# Interface mutations in a nanobody designed against a Metabacillus HPr domain

The target was an HPr domain-containing protein from Metabacillus, and the sequence used may represent a single domain of it.

Target sequence: MRVKDIKITQNLSVTKLIELTEVANKFESEIHIVGKHYKVDAKSLMGLLATIRNEEVTILTKGEDEEEAIKEFIKLLI

The site combined a largely hydrophobic helical surface with an adjoining loop. The binder was a 117-residue nanobody (VHH).

Starting sequence: QVQLVESGGGLVQSGDSLRLSCTASGRLSNFLSVGWYRQAPGKRRELVADITILGVTNYADSVKGRFTISRDNTKDTVYLQMNSLKPEDTAVYYCNAIGLSTLGQYWGKGTQVTVSS

Predicted structure:
């Protein structure tokens, strides 16, 4: 399992959230975003739409490609 | 097949307000989101604000506190209330919608907003 704390600096437009889910779905690993009051599956567009905020979050990846997944996914948020 | 019609643009002075309207040819419930982008001459098109089917709003930092996006599902219309306009807000403003099922993007023709000093 890989864990990284970041501050989201990118604007979280719907187009960005679609991009996040498309990139997340390329990886075998589970990818979760943990915010102040939520934990959301990064592969779920409706989940992201309902929950994600510009705040400090923890990114969690777990799976065979977890190291590449966390590296590539975080690039979309910072 | 989807048509988005913008209205409400114009020439105003710095500090003035304008309200833009975007009316969809179909139901707003057919869209995951509806929003506004703008493009000034020589610049890339940038997000101004969007509002999702869940009612969640998102704003560019440059407009936070000055602009408000809202929707009226009974009129299938999304509004952008633009207060405290600055010359830097001068651009063509485009309505954008994202289809709920296809995630396809639809664009209006744009409406010019010009803010003079």
């Amino acid at each position: 399992m890989r864990v990284k704390d970041i501050k989201i600096t990118q604007n979280l437009s719907v187009t960005k959230l679609i991009e996040l889910t498309e990139v997340a779905n390329k990886f075998e690993s589970e990818i979760h975003i943990v915010g102040k009051h939520y934990k959301v599956d990064a592969k779920s567009l409706m989940g992201l739409l309902a929950t994600i905020r510009n705040e400090e979050v923890t990114i969690l990846t777990k799976g065979e490609d977890e190291e590449e997944a966390i590296k590539e996914f975080i690039k979309l948020l910072i | 097949q989807v048509q988005l019609v913008e209205s409400g643009g114009g020439l105003v002075q710095s500090g003035d307000s304008l309200r833009l309207s975007c009316t969809a040819s179909g139901r707003l419930s057919n869209f995951l989101s509806v929003g506004w982008y703008r493009q000034a001459p020589g610049k890339r098109r940038e997000l101004v604000a969007d509002i999702t089917i869940l009612g969640v709003t998102n704003y560019a930092d440059s407009v936070k506190g000055r602009f408000t996006i809202s929707r009226d599902n009974t009129k299938d219309t999304v509004y952008l209330q633009m207060n405290s306009l600055k010359p830097e807000d001068t651009a063509v403003y485009y309505c954008n919608a994202i289809g709920l099922s296809t995630l396809g993007q639809y664009w209006g023709k744009g409406t010019q907003v010009t803010v003079s000093s």

Residues are numbered sequentially along each chain, without an antibody numbering scheme. All structures and binding outcomes came from computational prediction, and none was measured.

The target's helices contributed Val14, Thr15, Ile18, Leu45, Met46, Leu49 and Ala50 to the site, and its loop contributed Asn11, Leu12 and Ser13. Each trial mutated the binder, beginning from the best design so far, and only improvements were carried forward.

## 1. p.Leu32Ile and p.Asn58Glu

Leu32 in CDR1 lay against target Val14 and Leu49, while Asn58 in CDR2 hydrogen-bonded to target Asn11. The predicted effect of mutating both was to weaken binding. The variant could not be placed reliably on the target, so the effects of altered branching and added charge remained unresolved.

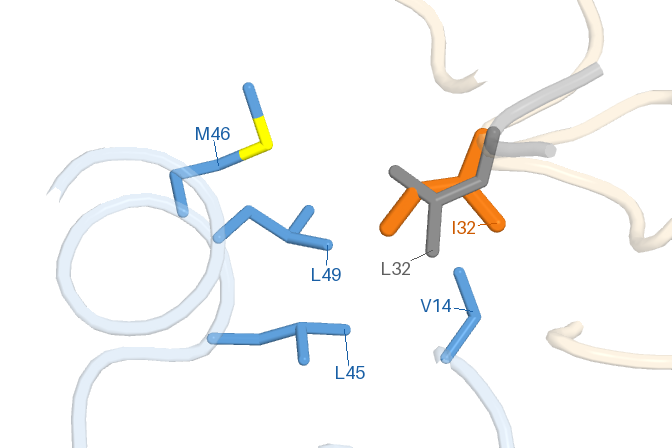
The p.Leu32Ile site is shown with target Val14, Leu45, Met46 and Leu49, with the old side chain gray, the new one orange and target residues blue. The close-ups each come from a single predicted structure, whose polar contacts are dashed; the text follows the consensus of the predictions, so the two can differ.

## 2. p.Leu32Tyr and p.Ser33Ile

Both original CDR1 residues touched target Val14, and Leu32 also reached target Leu49. Against the best design so far, the variant's modelled hold was far looser. No dependable complex emerged. Two larger side chains may have crowded the surface around target Val14.

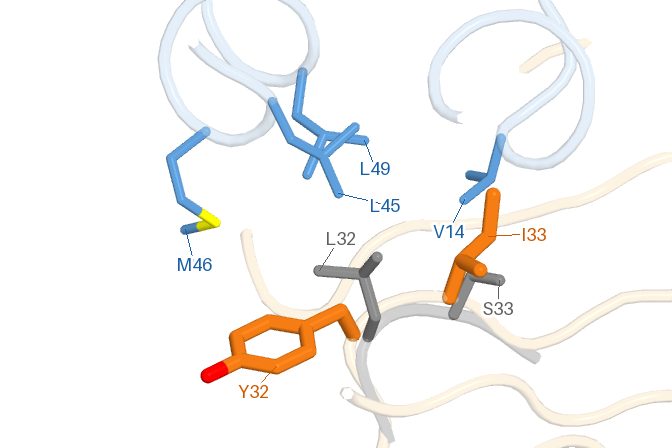
The p.Leu32Tyr and p.Ser33Ile variant is overlaid on the earlier pose beside target Val14, Leu45, Met46 and Leu49.

## 3. p.Leu54Met and p.Asn58Leu

This trial concerned two CDR2 residues: Leu54, which contacted target Met46, Leu49 and Ala50, and Asn58, the partner of target Asn11. The pair hurt predicted binding and left the geometry uncertain. Leucine cannot form side-chain hydrogen bonds, and methionine is more flexible than the leucine it replaced, so either mutation could have contributed.

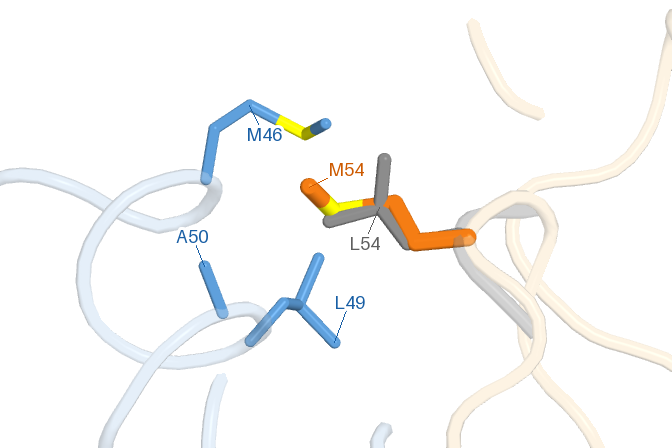
The p.Leu54Met site is shown with target Met46, Leu49 and Ala50.

## 4. p.Asp50Ser and p.Leu54Trp

Asp50 in CDR2 hydrogen-bonded to the backbone of target Val14, and Leu54 covered target Met46, Leu49 and Ala50. Bearing both substitutions, the binder was predicted to bind far less strongly. Its position was poorly defined. Serine may have been too short to reach the backbone, or tryptophan too bulky for the helical patch.

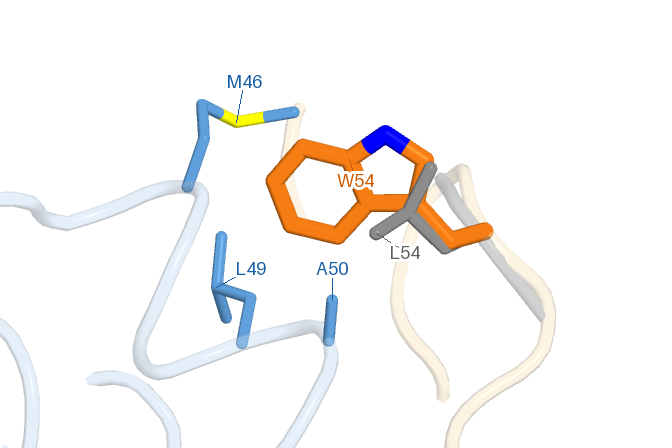
The p.Leu54Trp site is overlaid on the earlier pose beside target Met46, Leu49 and Ala50.

## 5. p.Leu32Ile and p.Tyr59Asp

Binder Leu32 contacted target Val14 and Leu49, while Tyr59 in CDR2 hydrogen-bonded through its own backbone to target Asn11. Computed binding was about level with the best design so far, and the pair was not retained.

Ile32 met target Leu45 and Leu49, whereas Asp59 only grazed target Asn11. Isoleucine thus seemed tolerable, which cast suspicion on p.Asn58Glu in trial 1 without isolating it.

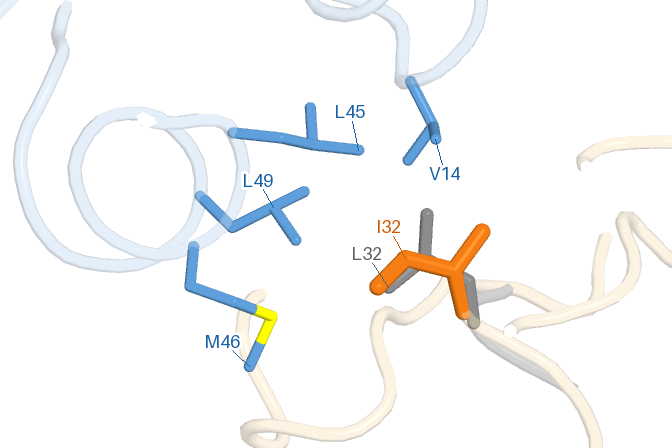
The p.Leu32Ile site appears beside target Val14, Leu45, Met46 and Leu49.

## 6. p.Thr52Asn and p.Val56Ile

In CDR2, Thr52 rested against target Leu49, which Val56 scarcely reached. Predicted recognition of the target improved, and both mutations were carried forward.

Asn52 kept the contact with target Leu49 and added a hydrogen bond to its backbone, while the longer Ile56 reached target Ala50. The gain could have come from the polar bond, the added hydrophobic contact or both.

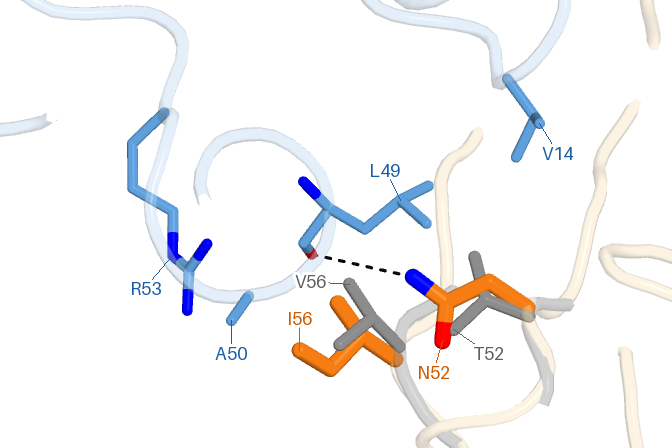
The p.Thr52Asn and p.Val56Ile sites are shown with target Val14, Leu49, Ala50 and Arg53.

## 7. p.Leu32Met and p.Asn58Tyr

Binder Leu32 touched target Val14 and Leu49, and binder Asn58 bonded to target Asn11. Together, the mutations weakened predicted binding.

Met32 contacted target Leu45, Met46 and Leu49, while Tyr58 lay against target Asn11 and Ser13 without the hydrogen bond. Elsewhere, framework Leu47 lost target Ser13, and binder Asp50 and Asn52 lost their bonds to the target backbone. Accommodating the new side chains may have shifted the whole interface.

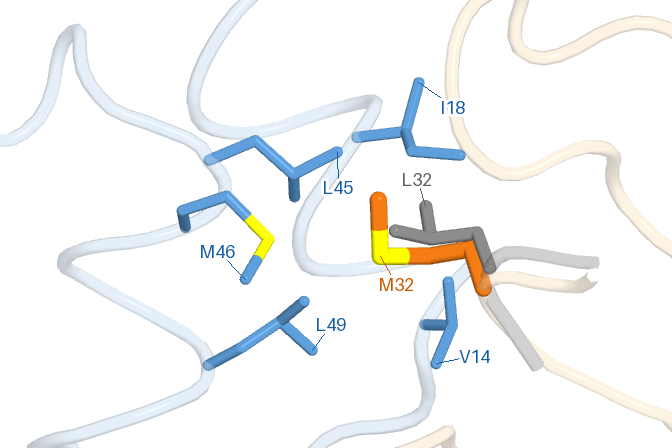
The p.Leu32Met site is shown with target Val14, Ile18, Leu45, Met46 and Leu49.

## 8. p.Asp50Leu

This mutation replaced the binder carboxylate that bonded to the backbone of target Val14. The modelled hold was far looser than that of the best design so far, with no reliable placement. Leucine resembles aspartate in shape but cannot accept a hydrogen bond, so it probably left a backbone NH without a partner.

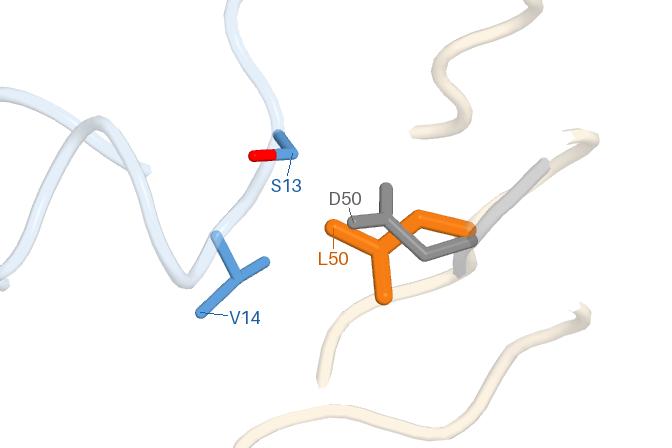
The p.Asp50Leu variant is overlaid on the earlier pose beside target Ser13 and Val14.

## 9. p.Ser33Ala

This trial removed the hydroxyl of binder Ser33, a residue in contact with target Val14. The mutation helped predicted binding and was kept. Ala33 touched the same residue, so no new contact explained the gain. A methyl group plausibly suited the nonpolar valine better, since burying a hydroxyl costs its interactions with water.

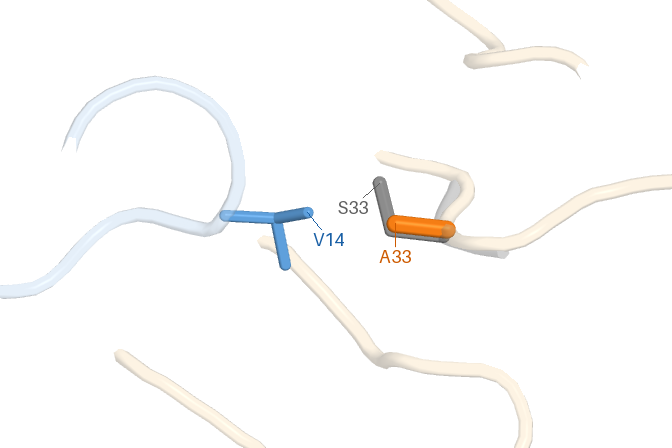
The p.Ser33Ala site is shown with target Val14.

## 10. p.Asp50Trp

Binder Asp50 still bonded to the backbone of target Val14. With tryptophan there, the binder was expected to bind far less strongly. No trustworthy arrangement was found. The indole probably both removed the hydrogen-bond acceptor and crowded the target loop.

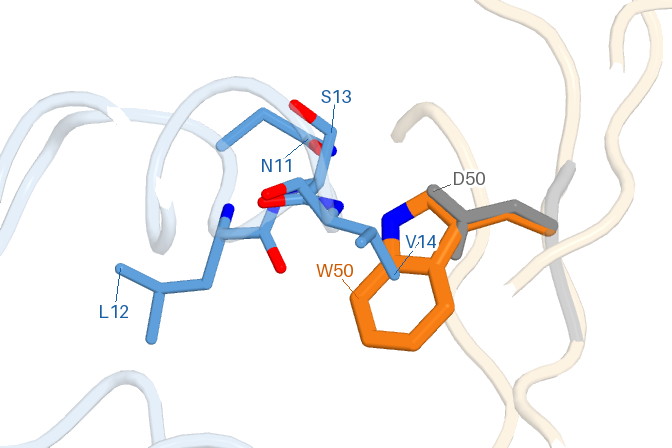
The p.Asp50Trp variant is overlaid on the earlier pose beside target Asn11, Leu12, Ser13 and Val14.

## 11. p.Ile98Asn

Ile98 in CDR3 sat against target Val14 and Ile18. With asparagine in its place, computed binding fell sharply. The new contacts could not be established, but a polar amide was likely a poor match for these aliphatic side chains.

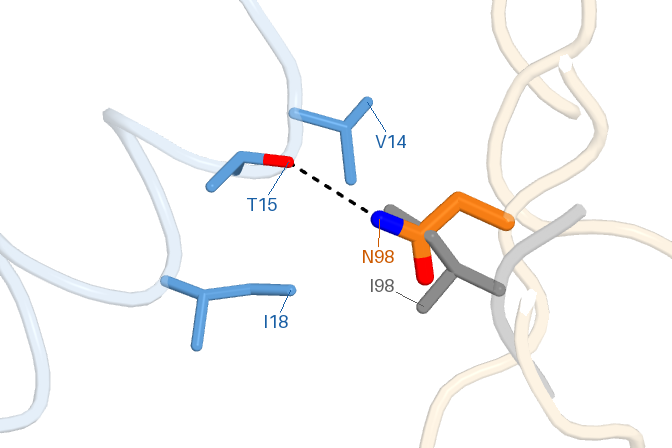
The p.Ile98Asn variant is overlaid on the earlier pose beside target Val14, Thr15 and Ile18.

## 12. p.Leu32Phe and p.Tyr59Arg

Binder Leu32 now touched target Val14, Ile18 and Leu49, and the backbone of binder Tyr59 bonded to target Asn11. Predicted recognition was far poorer in the variant, whose orientation remained uncertain. As in trial 2, an aromatic ring at position 32 may have been too large, although a second mutation accompanied it each time.

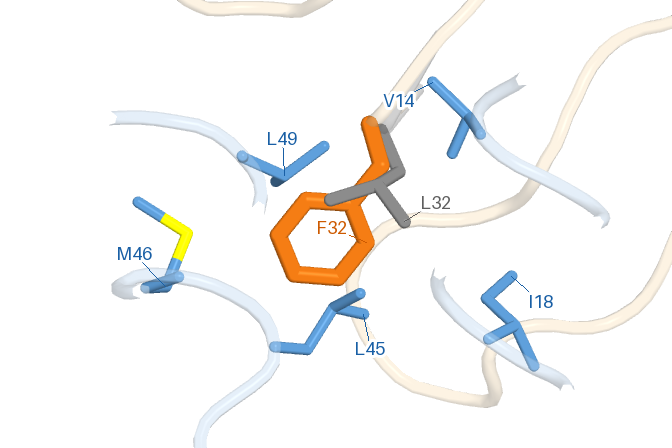
The p.Leu32Phe site is overlaid on the earlier pose beside target Val14, Ile18, Leu45, Met46 and Leu49.

## 13. p.Ile98Leu

Binder Ile98, in contact with target Val14 and Ile18, was exchanged for its isomer. The effect was to weaken predicted binding greatly, and no convincing complex was obtained. Because leucine preserves size and hydrophobicity, this result and trial 11 suggested that the position also depended on isoleucine's beta-branched shape.

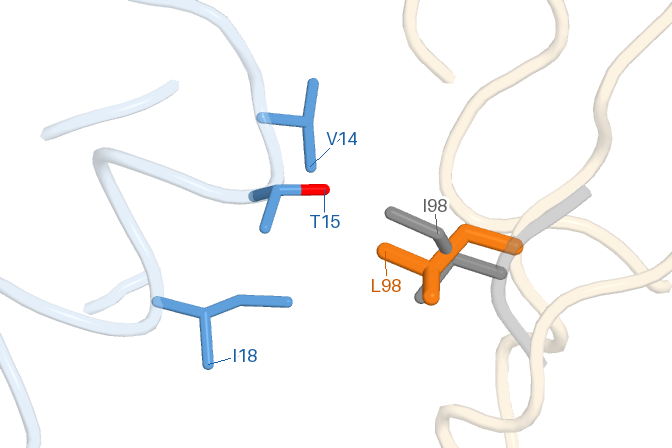
The p.Ile98Leu variant is overlaid on the earlier pose beside target Val14, Thr15 and Ile18.

## 14. p.Asp50Glu and p.Asn58Ser

Binder Asp50 and Asn58 hydrogen-bonded to the target's Val14 backbone and Asn11, respectively. Judged against the best design so far, the variant's modelled hold was looser.

Glu50 kept the backbone bond and touched target Ser13 and Val14, but Ser58 only brushed target Asn11, Leu12 and Ser13. Binder Leu47, Leu54 and Ile56 lost target Ser13, Met46 and Ala50, respectively. The longer acid may have displaced the binder, or the shorter serine may have loosened its attachment to the loop.

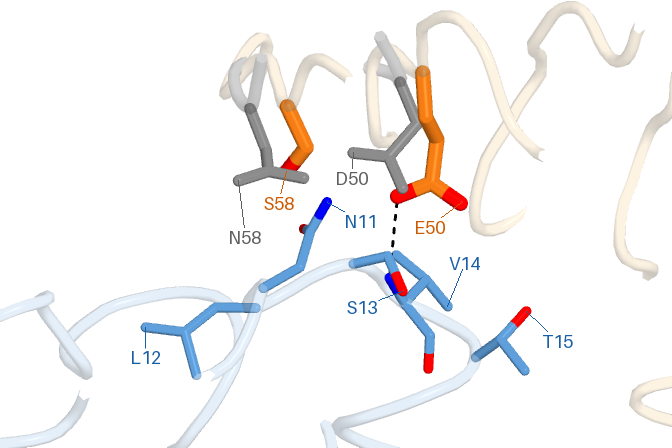
The p.Asp50Glu and p.Asn58Ser sites are shown with target Asn11 through Thr15.

## 15. p.Phe31Leu and p.Gly104Ala

Neither Phe31 in CDR1 nor Gly104 in CDR3 touched the target consistently. The pair of mutations helped predicted binding, and both were retained.

Leu31 and Ala104 also lacked persistent target contacts, so the interface offered no direct explanation. An effect on loop conformation was possible, since alanine restricts the backbone more than glycine, but neither mutation was tested alone.

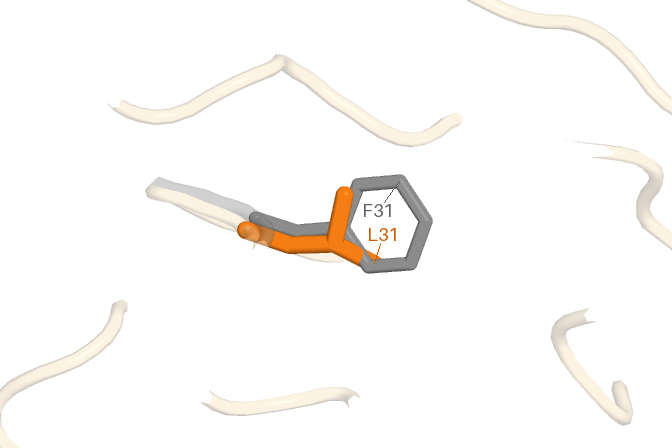
The p.Phe31Leu site is shown, with no target residue near enough to draw.

## 16. p.Asn58Arg

Binder Asn58 hydrogen-bonded to target Asn11. Bearing arginine instead, the binder was predicted to bind much less strongly.

Arg58 touched target Leu12 and bonded to the backbones of target Leu12, Leu49 and Ile52, but the Asn11 bond was gone. The added bonds evidently did not compensate, perhaps because burying a long, charged side chain was costly.

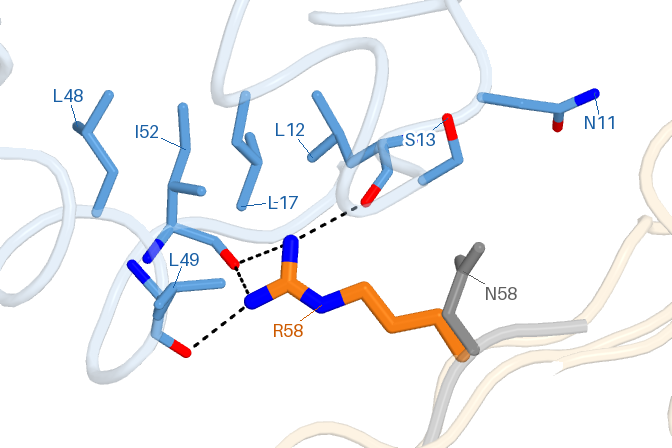
The p.Asn58Arg site is shown with target residues including Asn11, Leu12, Leu49 and Ile52.

## 17. p.Tyr59Trp

Binder Tyr59 engaged target Asn11 through its backbone. With tryptophan, computed binding was down relative to the best design so far. Trp59 preserved that hydrogen bond, so the contacts did not account for the decline.

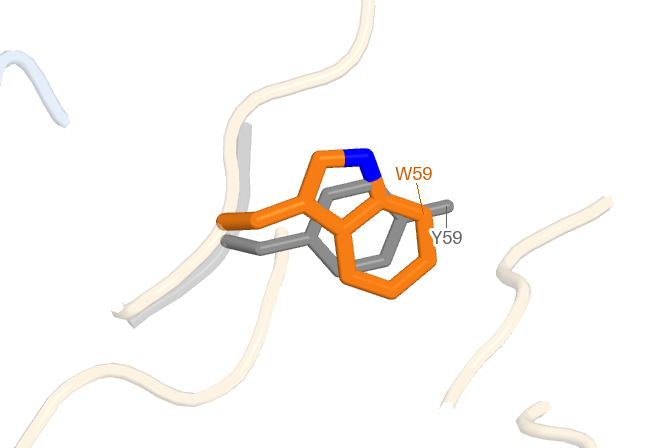
The p.Tyr59Trp site is shown, with no target residue close enough to include.

## 18. p.Asn52Leu and p.Leu54Thr

Binder Asn52 touched target Leu49, by now without its hydrogen bond, and binder Leu54 covered target Met46, Leu49 and Ala50. Predicted recognition was far poorer in the double mutant, and its placement was unreliable. The smaller, polar threonine may have left the hydrophobic patch uncovered, although leucine at position 52 could also have disturbed CDR2.

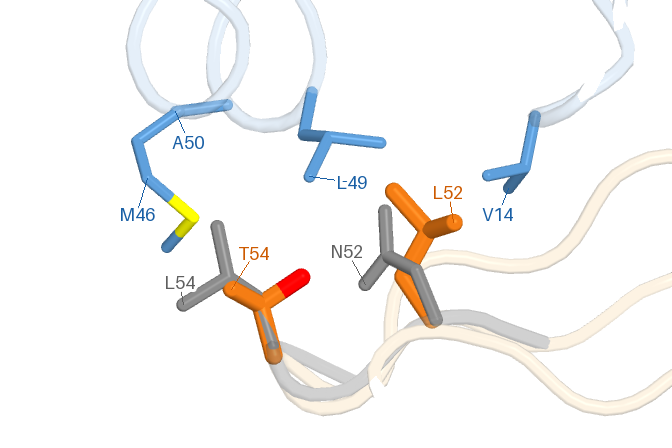
The p.Asn52Leu and p.Leu54Thr variant is overlaid on the earlier pose beside target Val14, Met46, Leu49 and Ala50.

## Final design and target preferences

The best design overall came from trial 15 and carried p.Phe31Leu, p.Ser33Ala, p.Thr52Asn, p.Val56Ile and p.Gly104Ala. Its predicted binding was far better than that of the starting design, and its interface was modelled with moderate confidence.

Final sequence: QVQLVESGGGLVQSGDSLRLSCTASGRLSNLLAVGWYRQAPGKRRELVADINILGITNYADSVKGRFTISRDNTKDTVYLQMNSLKPEDTAVYYCNAIGLSTLAQYWGKGTQVTVSS

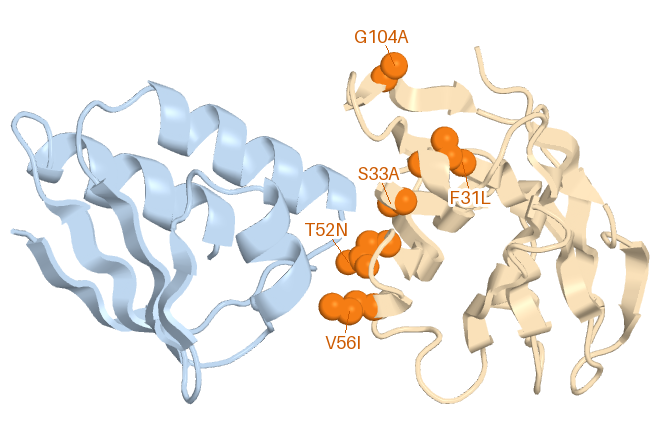
The final complex is shown with the target pale blue, the binder pale orange and side chains that differ from the start as orange spheres.

On the target's helices, the predictions favored closely fitted aliphatic side chains. Binder Leu32, Ala33 and Ile98 surrounded target Val14, with single mutations supporting a small nonpolar residue at 33 and isoleucine specifically at 98. Binder Asn52, Leu54 and Ile56 together covered target Met46, Leu49 and Ala50, although their evidence came only from paired mutations. Binder Leu103, against target Ile18 and Leu45, was never varied.

Along the target's loop, the predictions favored short polar partners: binder Asp50 for the target Val14 backbone and binder Asn58 for target Asn11. The backbone of binder Tyr59 and the unvaried Leu47 completed this edge. Away from the interface, Leu31 and Ala104 were favored as a pair.

The predictions argued against hydrophobic residues at binder position 50, arginine at 58, tryptophan at 59, and asparagine or leucine at 98. Less directly, they also disfavored aromatic rings at 32 and the other replacements tried for Asp50, Leu54 and Asn58.